# Side-chain swaps in a minibinder against a DUF4259 protein

The target is a DUF4259 domain-containing protein from Haliscomenobacter.

Target sequence: MGIWGITNFENDAAVEWVAEFSEKQSIDKIEGLFTDAVEEDEPDAELGAAVLAAAELLAISQGNEPEEFDGALLEDYEIDLESIHEWIDADLINLALNAVEKISQVEDSALRQVWEEEDELDHWLHVVEDLKKRVKG

Starting binder sequence: VDTIEEAAERFYRIRDRGRRVRRFSYDEVRALYEETAALYDRLLELRAEAGDISAEVKFLVAKVRIAAKAYGRQLLRLAERRAAQ

Predicted starting complex, target first:
Amino acid sequence: MGIWGITNFENDAAVEWVAEFSEKQSIDKIEGLFTDAVEEDEPDAELGAAVLAAAELLAISQGNEPEEFDGALLEDYEIDLESIHEWIDADLINLALNAVEKISQVEDSALRQVWEEEDELDHWLHVVEDLKKRVKG
Amino acid sequence: VDTIEEAAERFYRIRDRGRRVRRFSYDEVRALYEETAALYDRLLELRAEAGDISAEVKFLVAKVRIAAKAYGRQLLRLAERRAAQ
């Protein structure tokens, strides 16, 4: 997986997921992704990156953008942030937080292992905690 | 590069080289940034010349842009570190 930076859209899998999501934007695609991650004992780096990207969409749809965000990605793919915002309820937020927690805290998470290998785990966990905060609203 | 396909191949080599960009020296990051930014500009020219609106080209354009921005931020970070020392 190509990784260009530590933030949640600065990698190959995040951009690929946004492109795929853009073709048929539905709550089922987001819920299915989060459910897959929660159920996976050893989530791979691509699944982890997609989870964090989807959680970013939830945060951004609420107006809670990350610092240094490339808005062109979502504009170019015509991501319907208004619809995403309308999908949000307590159950979706809790599912997203559970998925993000799985990706960030489980030792067998391949994305977590990437950042451990780079000696950037603490920095990456700060990025993830910021995301969780912005998802909660 | 003279074709969109060649641009894609060049980008994937840049991507693989840049996996550990955080460990690069200032000069190495600058070279990577400049190569990626030039490729982005060239890719936009090739897309305009071909009139290509395919999903594959849109995807490539987005990835090259994001990578160039990421490398540019790392370059700026390293420049600031050097100035502070």
């Amino acid at each position: 997986m190509g990784i260009w930076g530590i933030t949640n859209f600065e990698n190959d899998a995040a951009v690929e997921w946004v492109a795929e999501f853009s073709e048929k934007q539905s709550i089922d695609k987001i819920e299915g992704l989060f459910t897959d991650a929660v159920e996976e004992d050893e989530p791979d780096a691509e699944l982890g990156a997609a989870v964090l990207a989807a959680a970013e969409l939830l945060a951004i749809s609420q107006g809670n953008e990350p610092e240094e965000f490339d808005g062109a990605l979502l504009e170019d793919y015509e991501i319907d942030l208004e619809s995403i915002h309308e999908w949000i309820d307590a159950d979706l937020i809790n599912l997203a937080l559970n998925a993000v927690e799985k990706i960030s805290q489980v030792e067998d998470s391949a994305l977590r292992q990437v950042w451990e290998e780079e000696d950037e785990l603490d920095h990456w966990l700060h990025v993830v905690e910021d995301l969780k905060k912005r998802v909660k609203g | 590069v003279d074709t969109i396909e060649e641009a894609a191949e060049r980008f994937y080599r840049i991507r693989d080289r840049g996996r550990r960009v955080r460990r690069f020296s200032y000069d190495e990051v600058r070279a990577l940034y400049e190569e990626t930014a030039a490729l982005y500009d060239r890719l936009l020219e090739l897309r305009a010349e071909a009139g290509d609106i395919s999903a594959e080209v849109k995807f490539l354009v987005a990835k090259v842009r994001i990578a160039a921005k990421a490398y540019g931020r790392q370059l700026l970070r390293l420049a600031e570190r050097r100035a502070a020392q």

All structures and outcomes described here are computed predictions, and none has been tested by experiment.

## The binding face of helix 3

The first variant swaps K63->Y in binder helix 3, where the lysine lies against target W4 and V15 and forms salt bridges with D12 and E16. The likely effect is that binding gets much weaker, so the starting design remains the incumbent, the best so far. The variant cannot be placed reliably on the target, possibly because a rigid ring does not fit where a flexible chain did.

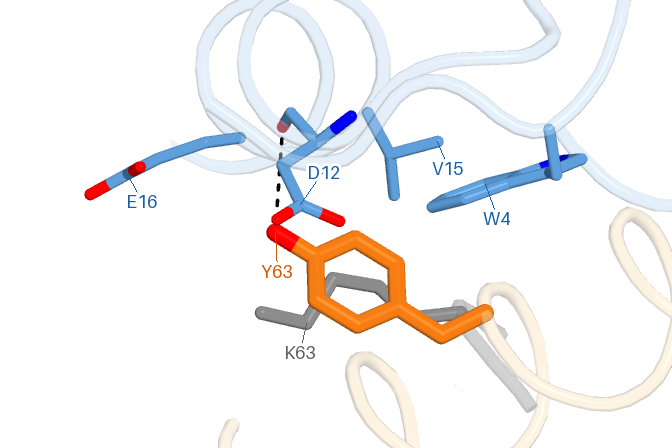
The K63->Y swap, with the old side chain in gray, the new one in orange, and target W4, D12, V15 and E16 in blue. The close-ups each come from a single predicted structure, whose polar contacts are dashed; the text goes by what most predictions agree on, which may be fewer bonds.

Binder K58 rests against target D76 and Y77 and hydrogen-bonds to the D76 backbone. Following K58->H, predicted binding is sharply reduced, and the lysine stays. No dependable complex emerges; histidine may be too short to reach the backbone, and is usually uncharged.

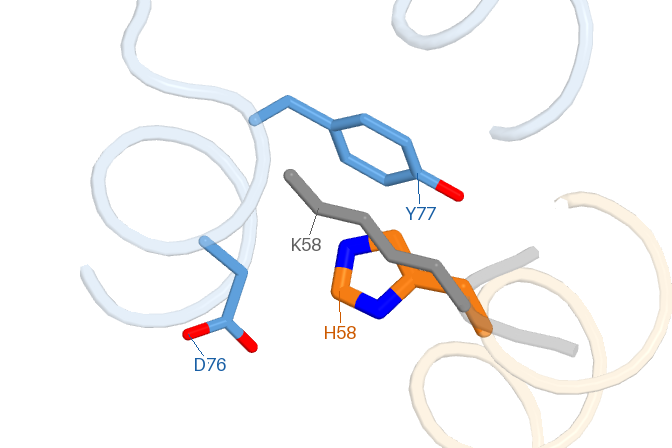
Binder K58->H beside target D76 and Y77.

The neighbouring binder residue, F59, contacts target V15, E16 and A19. Consider F59->Y, which is predicted to improve binding and joins the incumbent. The tyrosine keeps A19 and now meets target Y77. Its hydroxyl may suit this partly polar surface while the ring preserves hydrophobic packing.

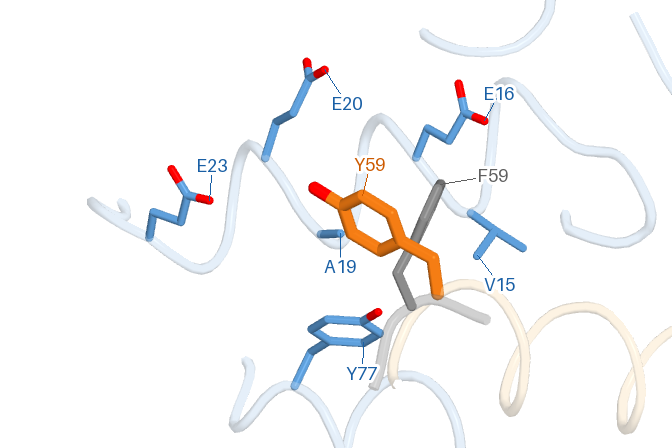
Binder F59->Y with target V15, E16, A19, E20, E23 and Y77.

The swap R65->K replaces a binder arginine that lies on target A72 and pairs with D70 and D76. Much weaker binding is the expected effect, and the swap is dropped. Lysine only grazes A72 and D76, and binder A70 loses contact with target E10. Positive charge alone seems insufficient: spanning these aspartates probably takes arginine's broad guanidinium group.

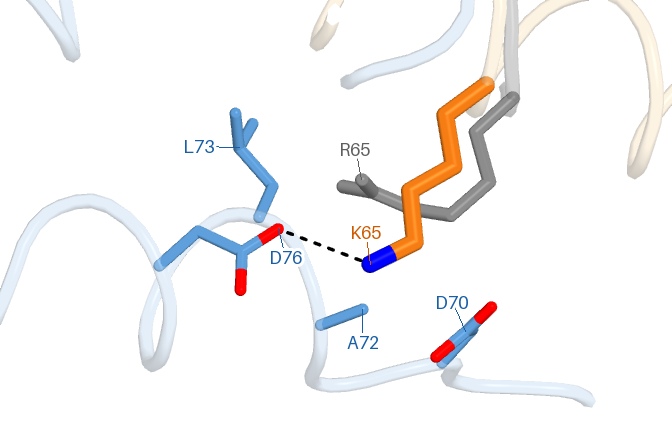
Binder R65->K with target D70, A72, L73 and D76.

A turn further along, binder K69 also forms a salt bridge with target D70. Following K69->S, modelled binding is reduced, so K69 is retained. Serine hardly reaches D70, and the contact between binder A70 and target E10 again disappears. A short, neutral side chain apparently cannot replace the ion pair.

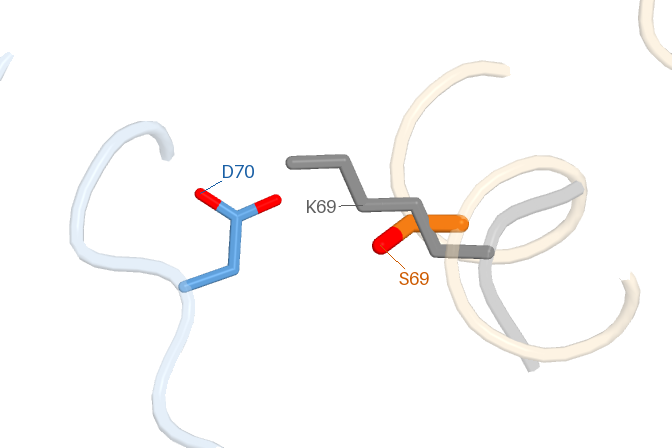
Binder K69->S opposite target D70.

Binder R73 makes salt bridges with target E10 and E68. The next variant carries R73->H, which tends to worsen binding in the prediction and is set aside. Histidine offers only a hydrogen bond to E68, suggesting that engaging both glutamates requires length as well as charge.

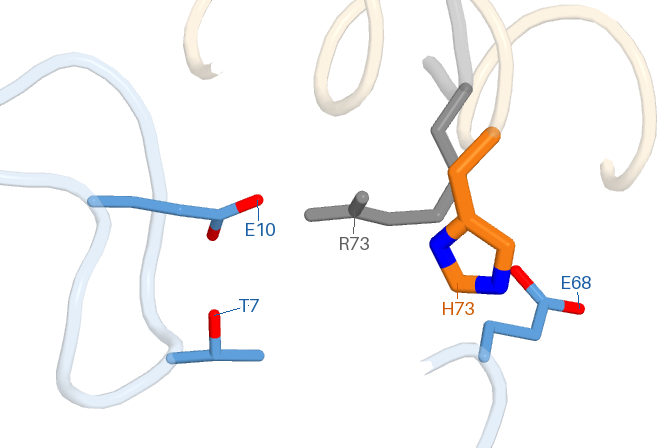
Binder R73->H with target T7, E10 and E68.

## Helix 1 and the early part of helix 3

The next variant combines R15->L and R22->M in binder helix 1. In the incumbent, R15 touches target G2 and pairs with D12, while R22 lies against target E120. The likely effect is that binding gets stronger, and both swaps are carried forward. L15 settles against target W4 and M22 keeps the E120 contact, although binder K63 and R65 lose their salt bridges to target E16 and D76, respectively. Nonpolar packing may suit this helix, but this comparison cannot apportion the credit.

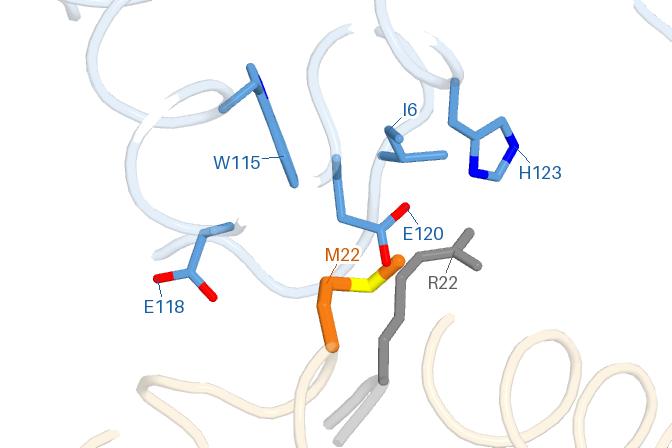
Binder R22->M, one of the paired swaps, with target I6, W115, E118, E120 and H123.

Back in helix 3, binder K58 still holds the target D76 backbone and leans on D76 and Y77. With K58->R, computed binding is reduced, and the incumbent stands. Arginine retains only the Y77 contact. Since histidine also fares poorly, the position appears to depend on lysine's particular reach and hydrogen-bond geometry.

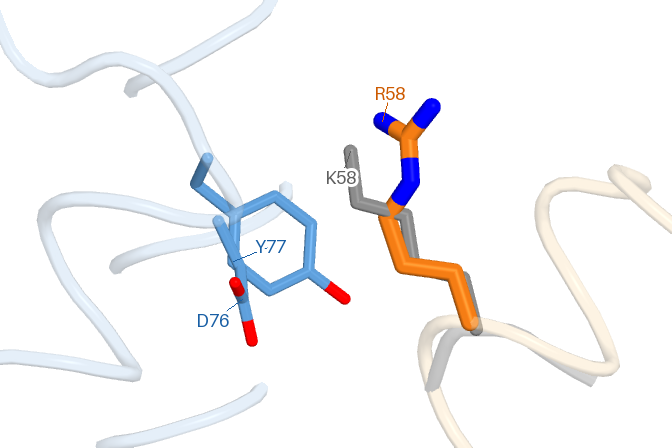
Binder K58->R beside target D76 and Y77.

Binder M22 sits against target E120. Consider the reversion M22->R, which is predicted to worsen binding greatly, so methionine stays. Arginine forms a salt bridge with E120, binder K63 regains target E16, and binder Y12 hydrogen-bonds to target D12. However, binder R23 loses its hold on the target E117 backbone and on E118, and binder A70 leaves target W4. With L15 unchanged, this variant isolates a benefit of methionine, perhaps that it lets the surrounding interface seat better.

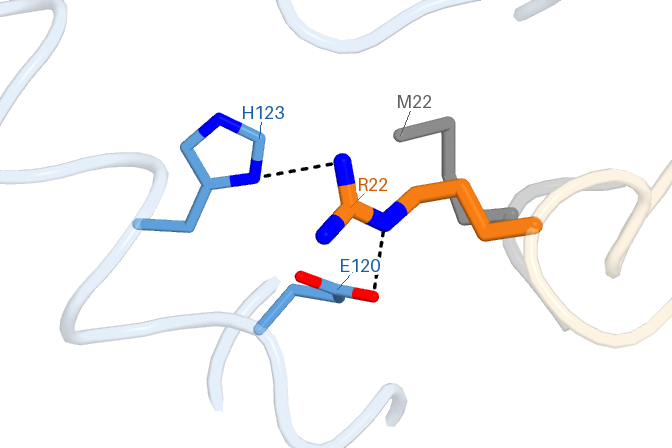
Binder M22->R near target E120 and H123, with the old binder superposed on the new pose.

## Around target W4

The swap K63->Q alters a binder lysine that now touches target W4 and V15 and pairs with D12. The expected effect is stronger binding, and this variant becomes the incumbent. Glutamine keeps only W4, but binder Y71 gains contact with that tryptophan and binder R73 gains a salt bridge to target E68. Read alongside the tyrosine variant, this suggests that a slim, flexible shape matters more here than charge.

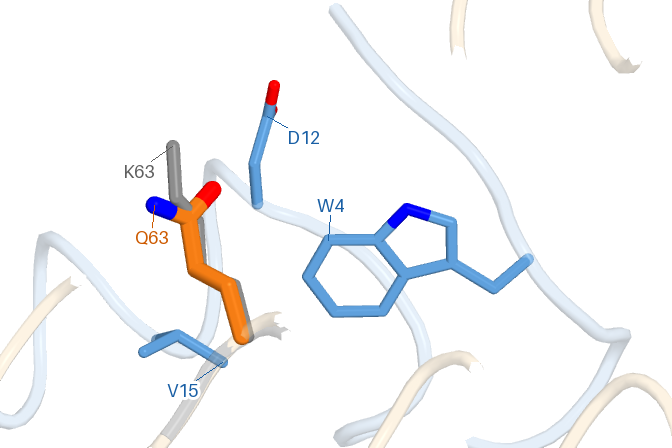
Binder K63->Q with target W4, D12 and V15.

The methyl group of binder A70, in helix 3, fits against target W4 and E10. Following A70->Y, predicted binding falls steeply, and alanine is kept. There is no trustworthy arrangement of the complex to inspect, but a large ring at such close quarters would plausibly push the helix away.

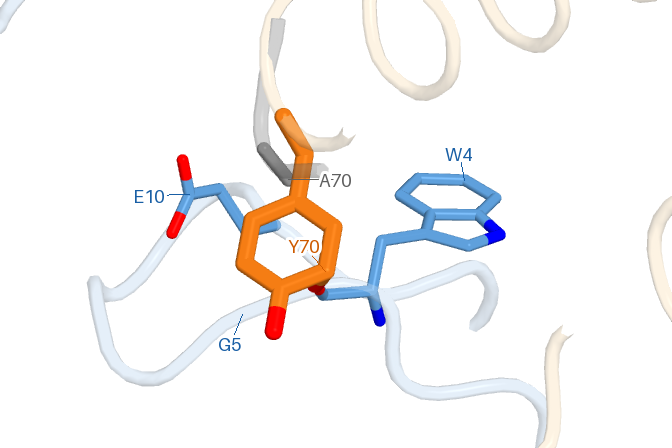
Binder A70->Y with target W4, G5 and E10.

From helix 1, binder L15 also presses on target W4. The next variant trims it with L15->A, which improves modelled binding and is adopted. Alanine merely brushes W4, while binder R65 and I66 gain packing against target D70, and binder R73 against E68; binder R77 loses a salt bridge to target E120. Less bulk at position 15 may let helix 3 settle closer.

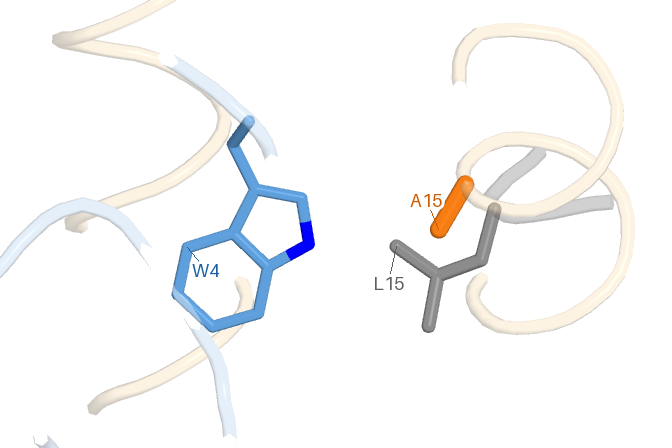
Binder L15->A beside target W4.

The swap A67->V enlarges another helix 3 residue that contacts target W4. The likely effect is that binding gets weaker, so A67 remains. Valine still touches W4, but binder F11 no longer does, and binder R65 loses its packing on target D70 and its salt bridge to D76. The branched side chain may act as a wedge.

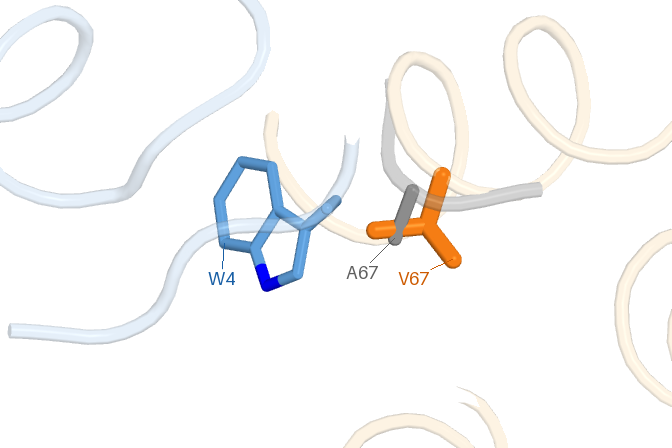
Binder A67->V beside target W4.

## The interface centre and the target's N-terminus

Binder I66, in the middle of the helix 3 face, contacts target W4, E10, D70 and L73. Following I66->L, predicted binding is essentially unaltered, and the incumbent keeps isoleucine. Leucine holds W4 and L73 and picks up target F9. Elsewhere, binder R77 regains target E120, while binder K58 and R65 loosen their grip around target D76. These gains and losses may roughly cancel.

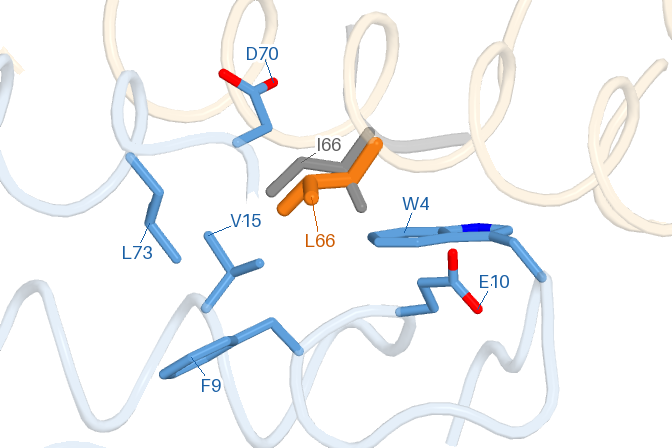
Binder I66->L with target W4, F9, E10, V15, D70 and L73.

In helix 1, binder R19 makes only glancing contact with target I3. Consider R19->M, which is expected to leave binding about as it is and is not carried forward. Methionine just skims target M1, G2 and I3, so neither side chain seems to contribute much.

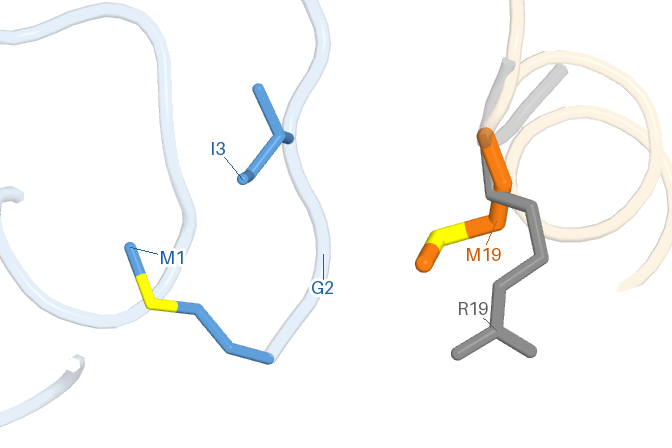
Binder R19->M near target M1, G2 and I3.

The swap I66->Y puts an aromatic ring in place of the binder isoleucine nestled among target W4, E10, D70 and L73. The predicted effect is far weaker binding, and the incumbent is unchanged. No convincing bound structure results. Given that leucine is tolerated, tyrosine is probably too large or too polar for this site.

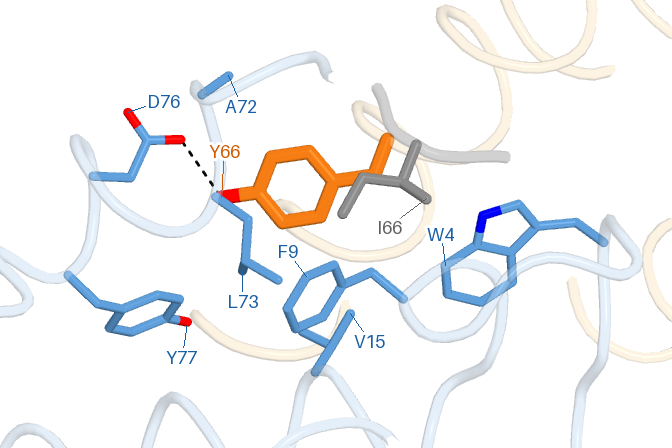
Binder I66->Y with target W4, F9, V15, A72, L73, D76 and Y77.

## The interface as a whole

The best design is the incumbent established by L15->A. It differs from the start by R15->A, R22->M, F59->Y and K63->Q, and is predicted to bind far better, with a confidently modelled interface.

Final binder sequence: VDTIEEAAERFYRIADRGRRVMRFSYDEVRALYEETAALYDRLLELRAEAGDISAEVKYLVAQVRIAAKAYGRQLLRLAERRAAQ

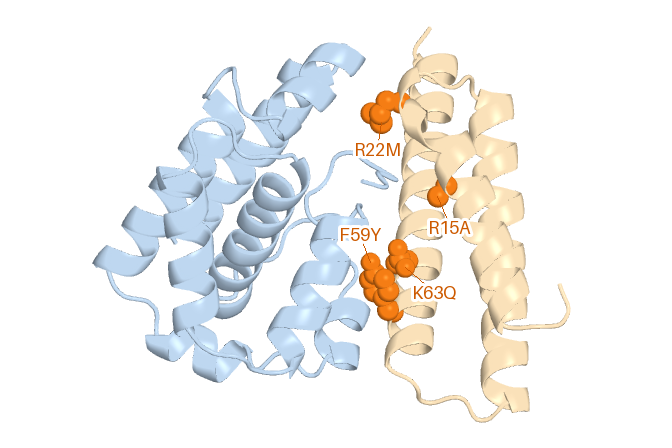
The final complex, with the target in pale blue, the binder in pale orange, and side chains that differ from the start as orange spheres.

The predictions favor a binder that surrounds target W4 closely without crowding it. Binder F11, Q63, I66, A67, A70 and Y71 form this enclosure. Alanine is preferred at 67, 70 and nearby 15, glutamine at 63, and isoleucine or leucine at 66. Added bulk is the thing to avoid, whether valine at 67 or tyrosine at 63, 66 or 70. Tyrosine is, however, favored further out at 59, where it finally rests on target V15 and E16.

Alongside this core, the predictions favor particular basic side chains for the target's acidic residues: binder K58 for the D76 backbone, R65 for D70 and D76, K69 for D70, and R73 for E10 and E68. The shorter replacements tried are all disfavored, as is exchanging lysine and arginine at 58 or 65. Yet positive charge does not help everywhere, since neutral residues are preferred at binder positions 15, 22 and 63. On helix 1, the favored arrangement sets M22 against target W115 and E120, and leaves binder R20 and R23 to pair with target E118.